Side-chain preferences of a minibinder modelled against ribosomal silencing factor RsfS

The target was RsfS from Eubacteriales, or possibly one domain of it: MVDKKILDLATQIAGILEEKKAQDVRIFRVADRTVIADYFVIATGTSSTHVKALTDEVEFKLGEEGKYPTHSEGYDHAGWIVLDYDSILVHVFQKDSREFFKLEKLWADAEEIKSHMDAKKEGNGK

The starting binder had 65 residues: GKSPKEEFEEYRKRKIKEAEEALAKAEPSEETERMKKIAEMAKNAKDRKVAAVYLLDLEKWLEKQ

Here is the predicted structure of the unmutated complex.
């Protein structure tokens, strides 16, 4: 299914962010709530430098597979960077900006994909 | 008729104007400060999908006003 391919890509992006030490990486399925995209991937960097590095790493890794963002927003300030991968919007925030803008509250009723988190928890279980 | 890009730009301008008018009447609060910043970002966003994220936030706030 096309949705499975898009979910796999969102999950891959979340993995890249986690490997590069992003905090609080979340995936929301928004396809049934908006025409903007199918998924939002949301993550936190610890500084403006880290936020830039996180988005640079996503672009680098996906670029190795021939996948490029249509557009990006907010790179220079790096409080909230958005990478537009058409069906997926990647949102990388500094912590204070994530708390200030409250994007996740707008999407509180959307399905959260937790399989990337549950696999990690299960691997570390007692 | 108008292109989808032109229709979006008219929608963006209208929603930002509505938000700015509502903010001018609103009591200052953490929420109104957030909405002022979101409105500025909606005005300046170059990617229509990113602008749409900001505008949806404004639209939901406006529904409560």
């Amino acid at each position: 299914m096309v949705d499975k391919k898009i979910l796999d890509l969102a999950t891959q992006i979340a993995g890249i962010l986690e490997e590069k030490k992003a905090q609080d990486v979340r995936i929301f399925r928004v396809a049934d709530r908006t025409v903007i995209a199918d998924y939002f991937v949301i993550a936190t960097g610890t500084s403006s430098t880290h936020v830039k590095a996180l988005t640079d790493e996503v672009e680098f890794k996906l670029g190795e597979e021939g996948k490029y963002p249509t557009h990006s927003e907010g790179y220079d300030h790096a409080g909230w960077i958005v990478l537009d991968y058409d069906s997926i919007l990647v949102h990388v925030f500094q912590k204070d900006s994530r708390e200030f803008f409250k994007l996740e509250k707008l999407w509180a009723d959307a399905e959260e994909i937790k399989s990337h988190m549950d696999a990690k928890k299960e691997g570390n279980g007692k | 008729g108008k292109s989808p890009k032109e229709e979006f730009e008219e929608y963006r301008k209208r929603k930002i104007k509505e938000a700015e008018e509502a903010l001018a009447k609103a009591e200052p609060s953490e929420e109104t400060e957030r909405m002022k910043k979101i409105a500025e970002m909606a005005k300046n966003a170059k990617d229509r999908k990113v602008a749409a994220v900001y505008l949806l936030d404004l639209e939901k706030w406006l529904e409560k006003q």

The site combined a helical hydrophobic patch of the target (F100, F101, L103, L106 and W107) with a strand surface (H71, E73, W80, V82 and D84) and the loop residues I36 and D86. The binder's second helix lay against F100 and F101, the following loop ran past E73, and the third helix stretched from D86 to L106. Each candidate was made from the running best and compared with it, and all edits were to the binder. All structures and outcomes were computed, and none was tested experimentally.

The first candidate, A52S+Y54R+D57V, underperformed the starting design in silico by a wide margin. In the third helix, S52 still met target I36 and R54 still met W80, while V57 left L106 for W80 and F101. Binder R34 also lost its hydrogen bond to the target backbone. Trading an aromatic ring for a charge beside W80 may have been costly, but the edits could not be separated.

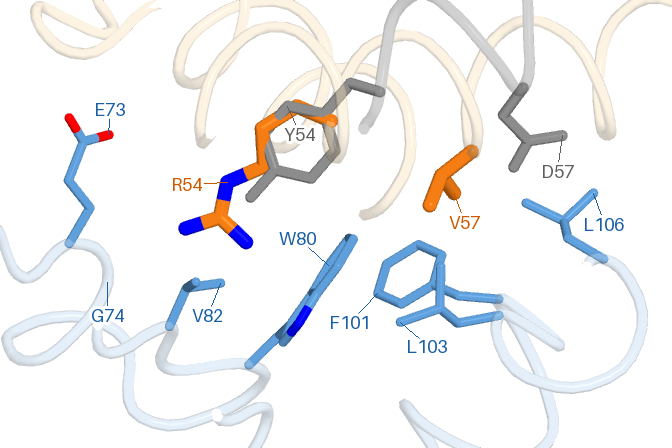
Y54R and D57V near target W80, F101 and L106, with old side chains in gray, new ones in orange and target residues in blue. Here and below, any dashes link polar atoms that lie close in one sampled model; the description keeps to bonds found in a majority of the models.

D57M was predicted to bind better and became the running best. The aspartate had rested against target L106, whereas methionine reached both L103 and L106. A flexible, nonpolar chain probably suited these leucines better than a carboxylate, which is costly to strip of water. Elsewhere, binder R34 moved its hydrogen bond from the backbone of F101 to that of F100, and binder K49 gained one to the backbone of I36.

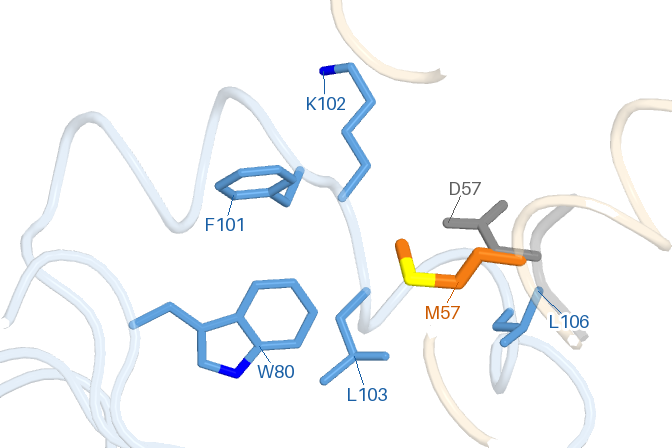
D57M beside target F101, L103 and L106.

Predicted affinity fell with M41K+A52N+L56V. In the second helix, K41 kept methionine's contacts with target W80 and F101 but brought a charge to those rings. N52 only grazed T34 and I36, and the shorter V56 held W107 but lost L106. Binder K46 also lost its backbone hydrogen bond to E73. Each edit plausibly weakened the nonpolar packing.

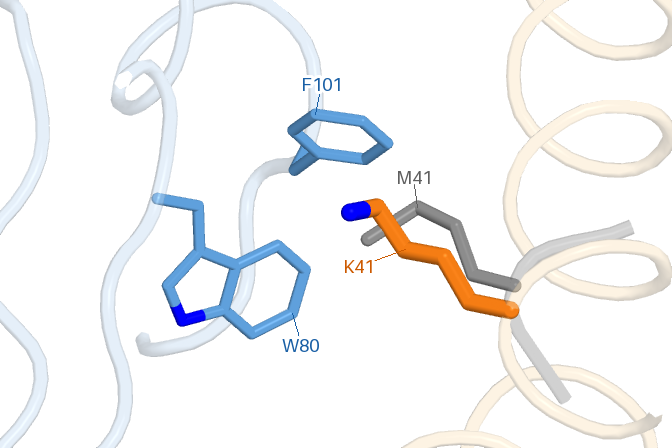
M41K beside target W80 and F101.

K37R left predicted affinity essentially unchanged and was not retained. Arginine lay against target F100 and F101 as lysine had, suggesting that either long, basic side chain could cover these rings.

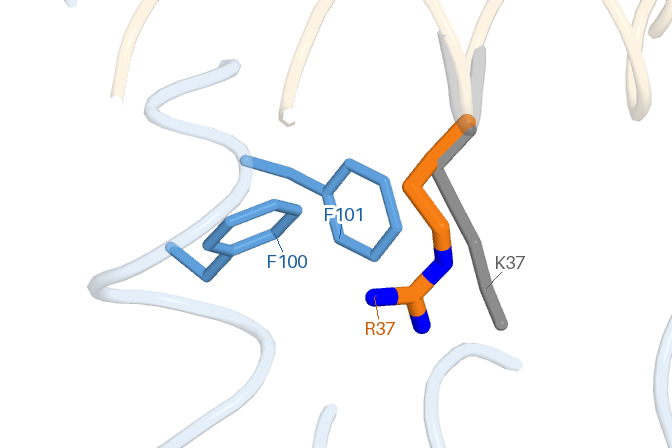
K37R beside target F100 and F101.

For I38L+A45T+V50F, the predicted effect was strongly negative. L38 stayed on target F101, and T45 turned a faint loop contact with E73 into a hydrogen bond. At the start of the third helix, F50 spread beyond valine's partners, E73 and V82, to H71, S72 and D84. However, binder K46 and K49 lost their hydrogen bonds to E73 and I36, respectively, so the ring may have been too bulky for the neighbouring backbone to stay seated.

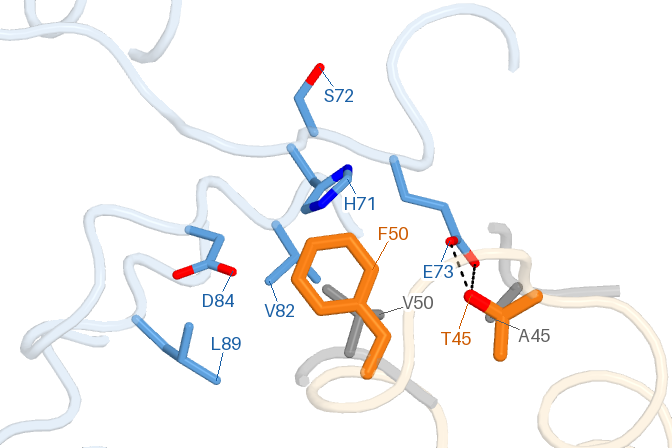
V50F and A45T near target H71, E73, V82 and D84.

K49R performed about as well in silico as the running best and was set aside. Arginine kept lysine's hydrogen bonds to the target backbone at I36 and D86, and added packing on L89 and salt bridges with D84 and D86. The contacts did not explain why these additions brought no gain.

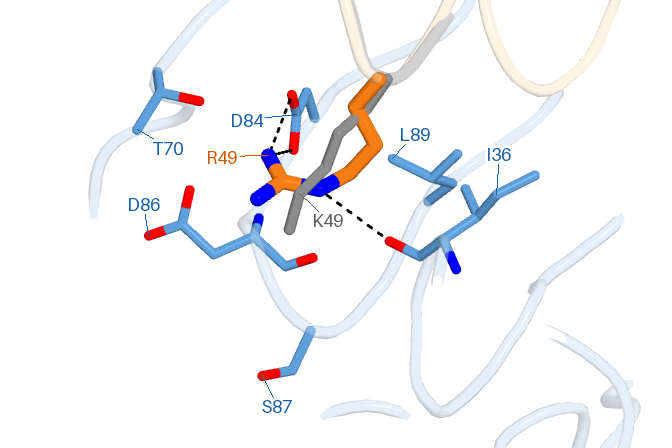
K49R among target I36, D84, D86 and L89.

K46D+K49F+L56A was predicted to bind far worse, and the binder could no longer be placed reliably. Previously, K46 had bonded to target E73 through its backbone, K49 had bonded to I36 and D86, and L56 had covered L106 and W107. Adding an acid near E73, removing a base near the aspartates and truncating a hydrophobic contact could each have contributed.

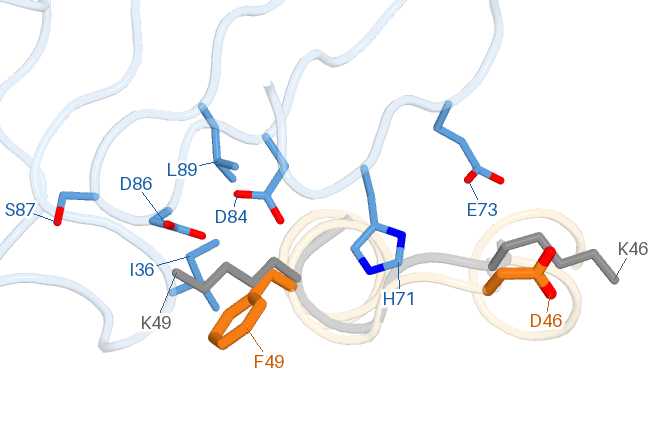
K49F and K46D near target E73, D84 and D86.

I38V made no appreciable difference to predicted affinity and was dropped. The smaller valine still touched target F101, and binder M57 gained contacts with W80 and F101. Isoleucine's extra methyl group thus appeared dispensable here.

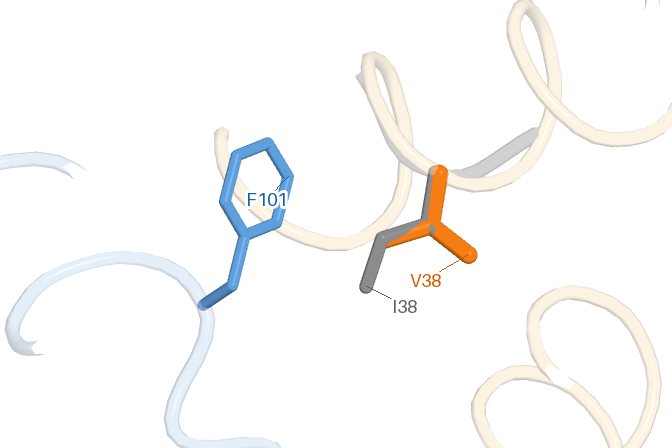
I38V beside target F101.

Predicted affinity fell sharply with R34M+Y54W+M57F, which yielded no trustworthy arrangement of the complex. Methionine could not supply the side-chain hydrogen bond that R34 had made to the backbone of target F100. Bulkier rings also replaced Y54 on W80 and M57 on L103 and L106, so crowding was another possible cause.

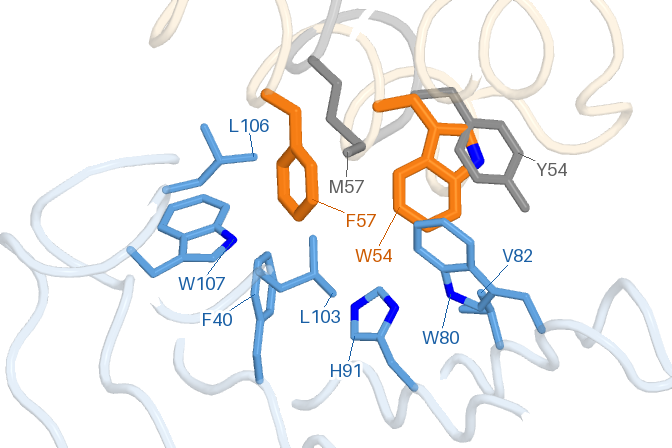
M57F and Y54W near target W80, L103, L106 and W107.

E30W+D47Q+A52W underperformed heavily in silico. W30 firmed up a marginal contact with target F100, Q47 removed a charge close to D84 and hydrogen-bonded to H71, and W52 reached V35 as well as I36. Yet binder R34 lost its hydrogen bond to F100, and binder L56 lost W107. The large rings may have displaced more useful interactions than they supplied.

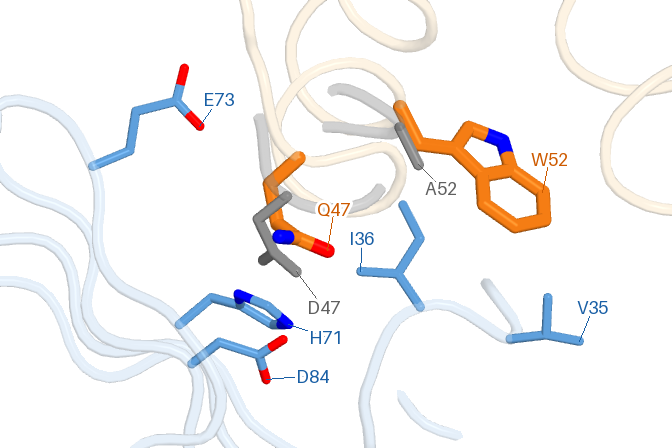
D47Q and A52W near target V35, I36, H71 and D84.

The predicted effect of A45S+K49R+V50I was positive, and this candidate became the running best, with M57 retained. S45 hydrogen-bonded to target E73, which alanine had hardly reached. R49 again formed salt bridges with D84 and D86, and I50 added S72 and D84 to valine's contacts while the loop's backbone bonds survived. Because K49R alone had been neutral, the gain probably involved S45, I50 or the combination.

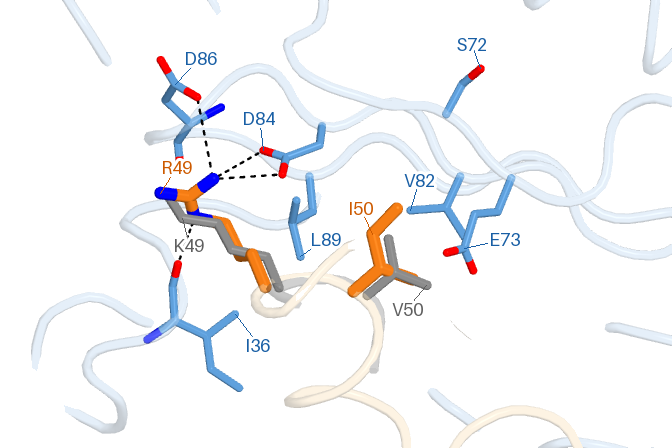
K49R and V50I near target E73, V82, D84 and D86.

Y11R+D47N+I50F was predicted to bind much worse. Position 11, in the first helix, had no lasting target contact before or after. N47 stayed on target H71 but lost aspartate's backbone hydrogen bond to E73, and binder K46 lost its bond too. F50 extended isoleucine's contacts to H71 and L83. As before, a ring at position 50 coincided with a loosened loop, although it was never tested alone.

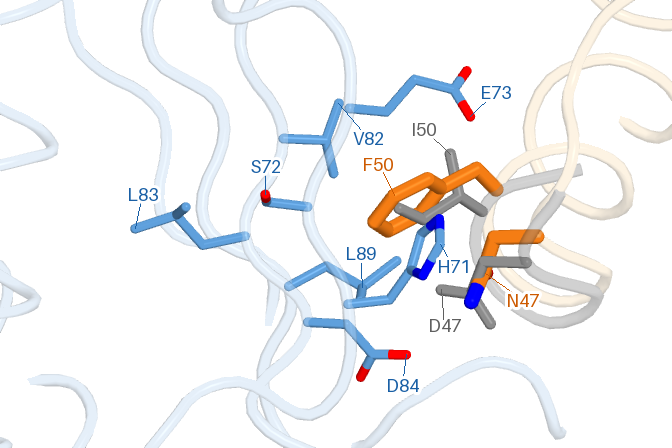
I50F and D47N near target H71, E73, V82 and D84.

With R49D alone, predicted affinity fell steeply. The salt bridges, the hydrogen bonds to the target backbone and the packing on I36 and L89 all disappeared. The short aspartate instead sat close to target D84 and D86, where it was probably repelled.

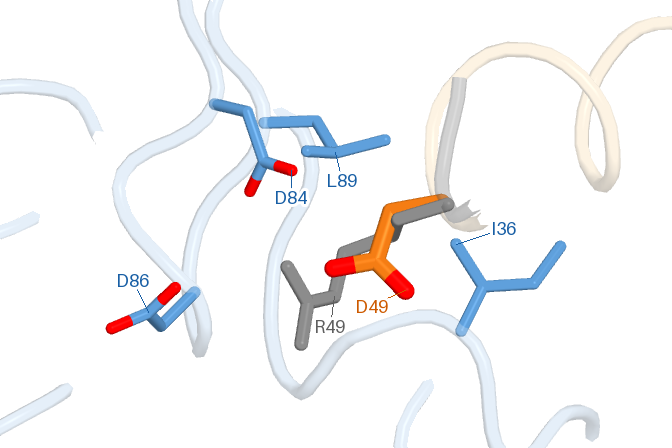
R49D among target I36, D84, D86 and L89.

R34V+D47Y+I50M also had a large negative predicted effect. V34 still touched target F100 and F101 but lost arginine's hydrogen bond. Y47 gained a hydrogen bond to D84 while giving up the backbone bond to E73, as did binder K46, and M50 lost S72 and D84. Removing like charges near target K102 and D84 apparently did not offset these losses.

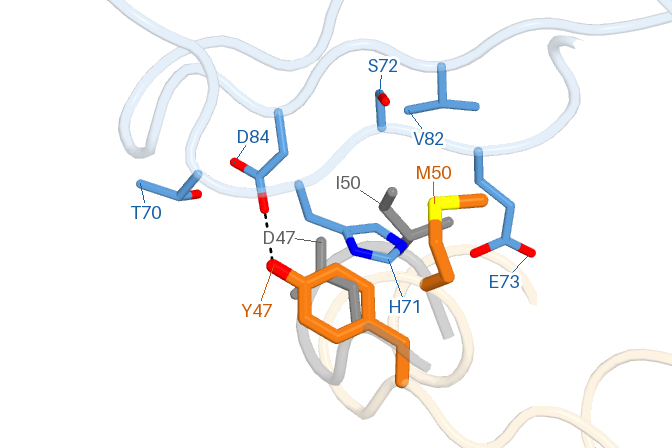
I50M and D47Y near target H71, E73, V82 and D84.

In silico, V53L+M57V+K60S greatly underperformed the running best. L53 kept target F40 but exchanged I36 for W80, L89 and H91. Further along the third helix, V57 lost L103, and S60 scarcely reached L106, which binder L56 also released. Thinner coverage of the target leucines was a plausible cause, as was a poor fit of the larger L53.

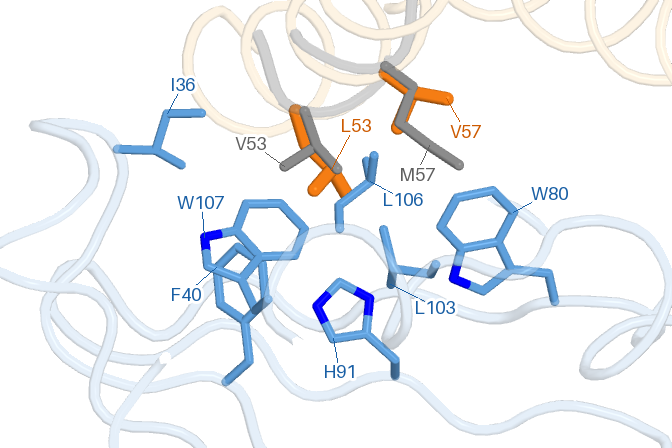
V53L and M57V near target I36, F40, L103 and L106.

K37R+I38V+S45N was predicted to bind far worse. R37 lost target F100, while V38 remained on F101. N45 hydrogen-bonded to E73 as serine had, but binder K46 lost its backbone bond there. K37R and I38V had each been neutral in the earlier background, which cast suspicion on the larger asparagine without excluding a combined effect.

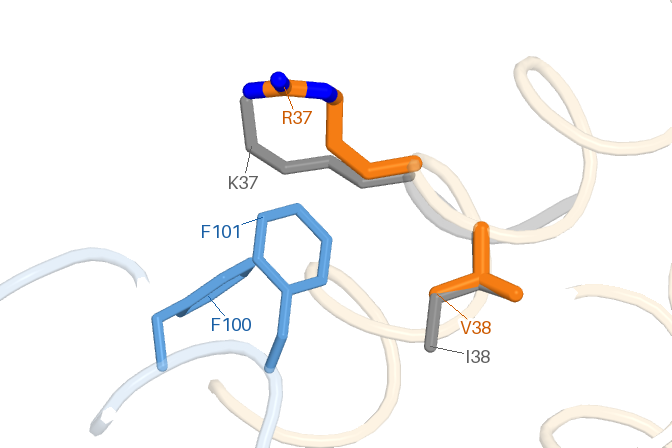
K37R and I38V beside target F100 and F101.

R49H lowered predicted affinity, though less severely than R49D. Histidine hydrogen-bonded to target D84 and touched D86, but lost arginine's salt bridges and its bonds to the backbone of I36 and D86. Being shorter and mostly uncharged, it probably neither repelled this acidic site nor complemented it as lysine and arginine did.

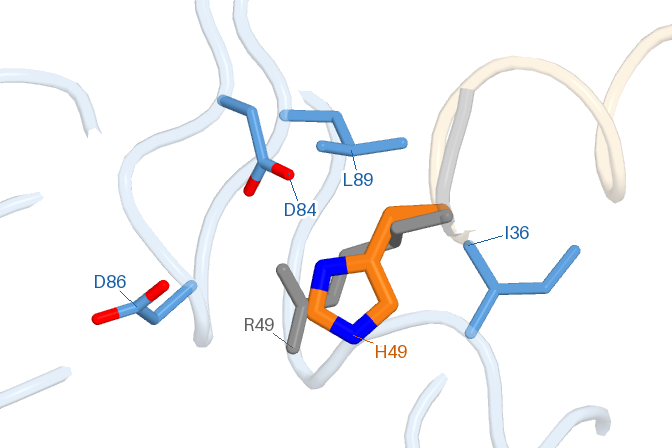
R49H among target I36, D84, D86 and L89.

For D47K+R49A+V53A, predicted affinity dropped markedly, and the binder's position became uncertain. Lysine reversed the charge of a loop residue that had met target H71 and E73. The alanines removed the side chains that had engaged D84 and D86 from position 49, and I36 and F40 from position 53, which probably left the third helix poorly anchored.

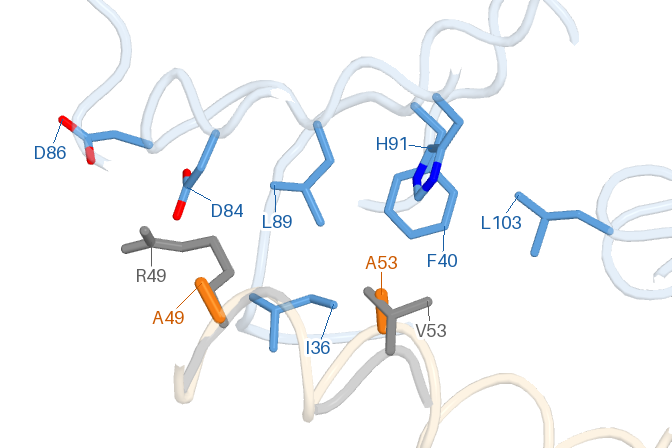
R49A and V53A near target I36, F40, D84 and D86.

The best design overall carried A45S+K49R+V50I+D57M. It had a confidently modelled interface and was predicted to bind far better than the starting design. Its sequence was: GKSPKEEFEEYRKRKIKEAEEALAKAEPSEETERMKKIAEMAKNSKDRRIAAVYLLMLEKWLEKQ

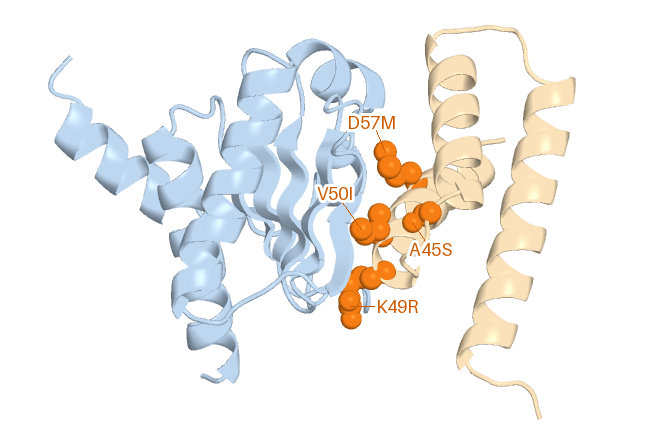
The final complex, with the target in pale blue, the binder in pale orange and side chains that differ from the start as orange spheres.

The clearest preferences in the predictions were for methionine over aspartate at binder position 57, against target L103 and L106, and for a long, basic side chain at position 49, beside D84 and D86. Combined edits gave weaker support for serine at 45 and isoleucine at 50, with the backbone bonds from 46 and 47 to E73 intact. The favored design also kept R34 bonded to F100, M41 and Y54 on W80, the compact A52 and V53 on I36, and L56 and K60 on L106. Position 37 tolerated lysine or arginine, and position 38 isoleucine or valine, when changed singly. The predictions disfavored an acid or histidine at 49 and, less certainly, bulky rings at 50 and 52 or shorter side chains over the target leucines. Added contacts were generally not favored when they came with the loss of hydrogen bonds involving the backbone.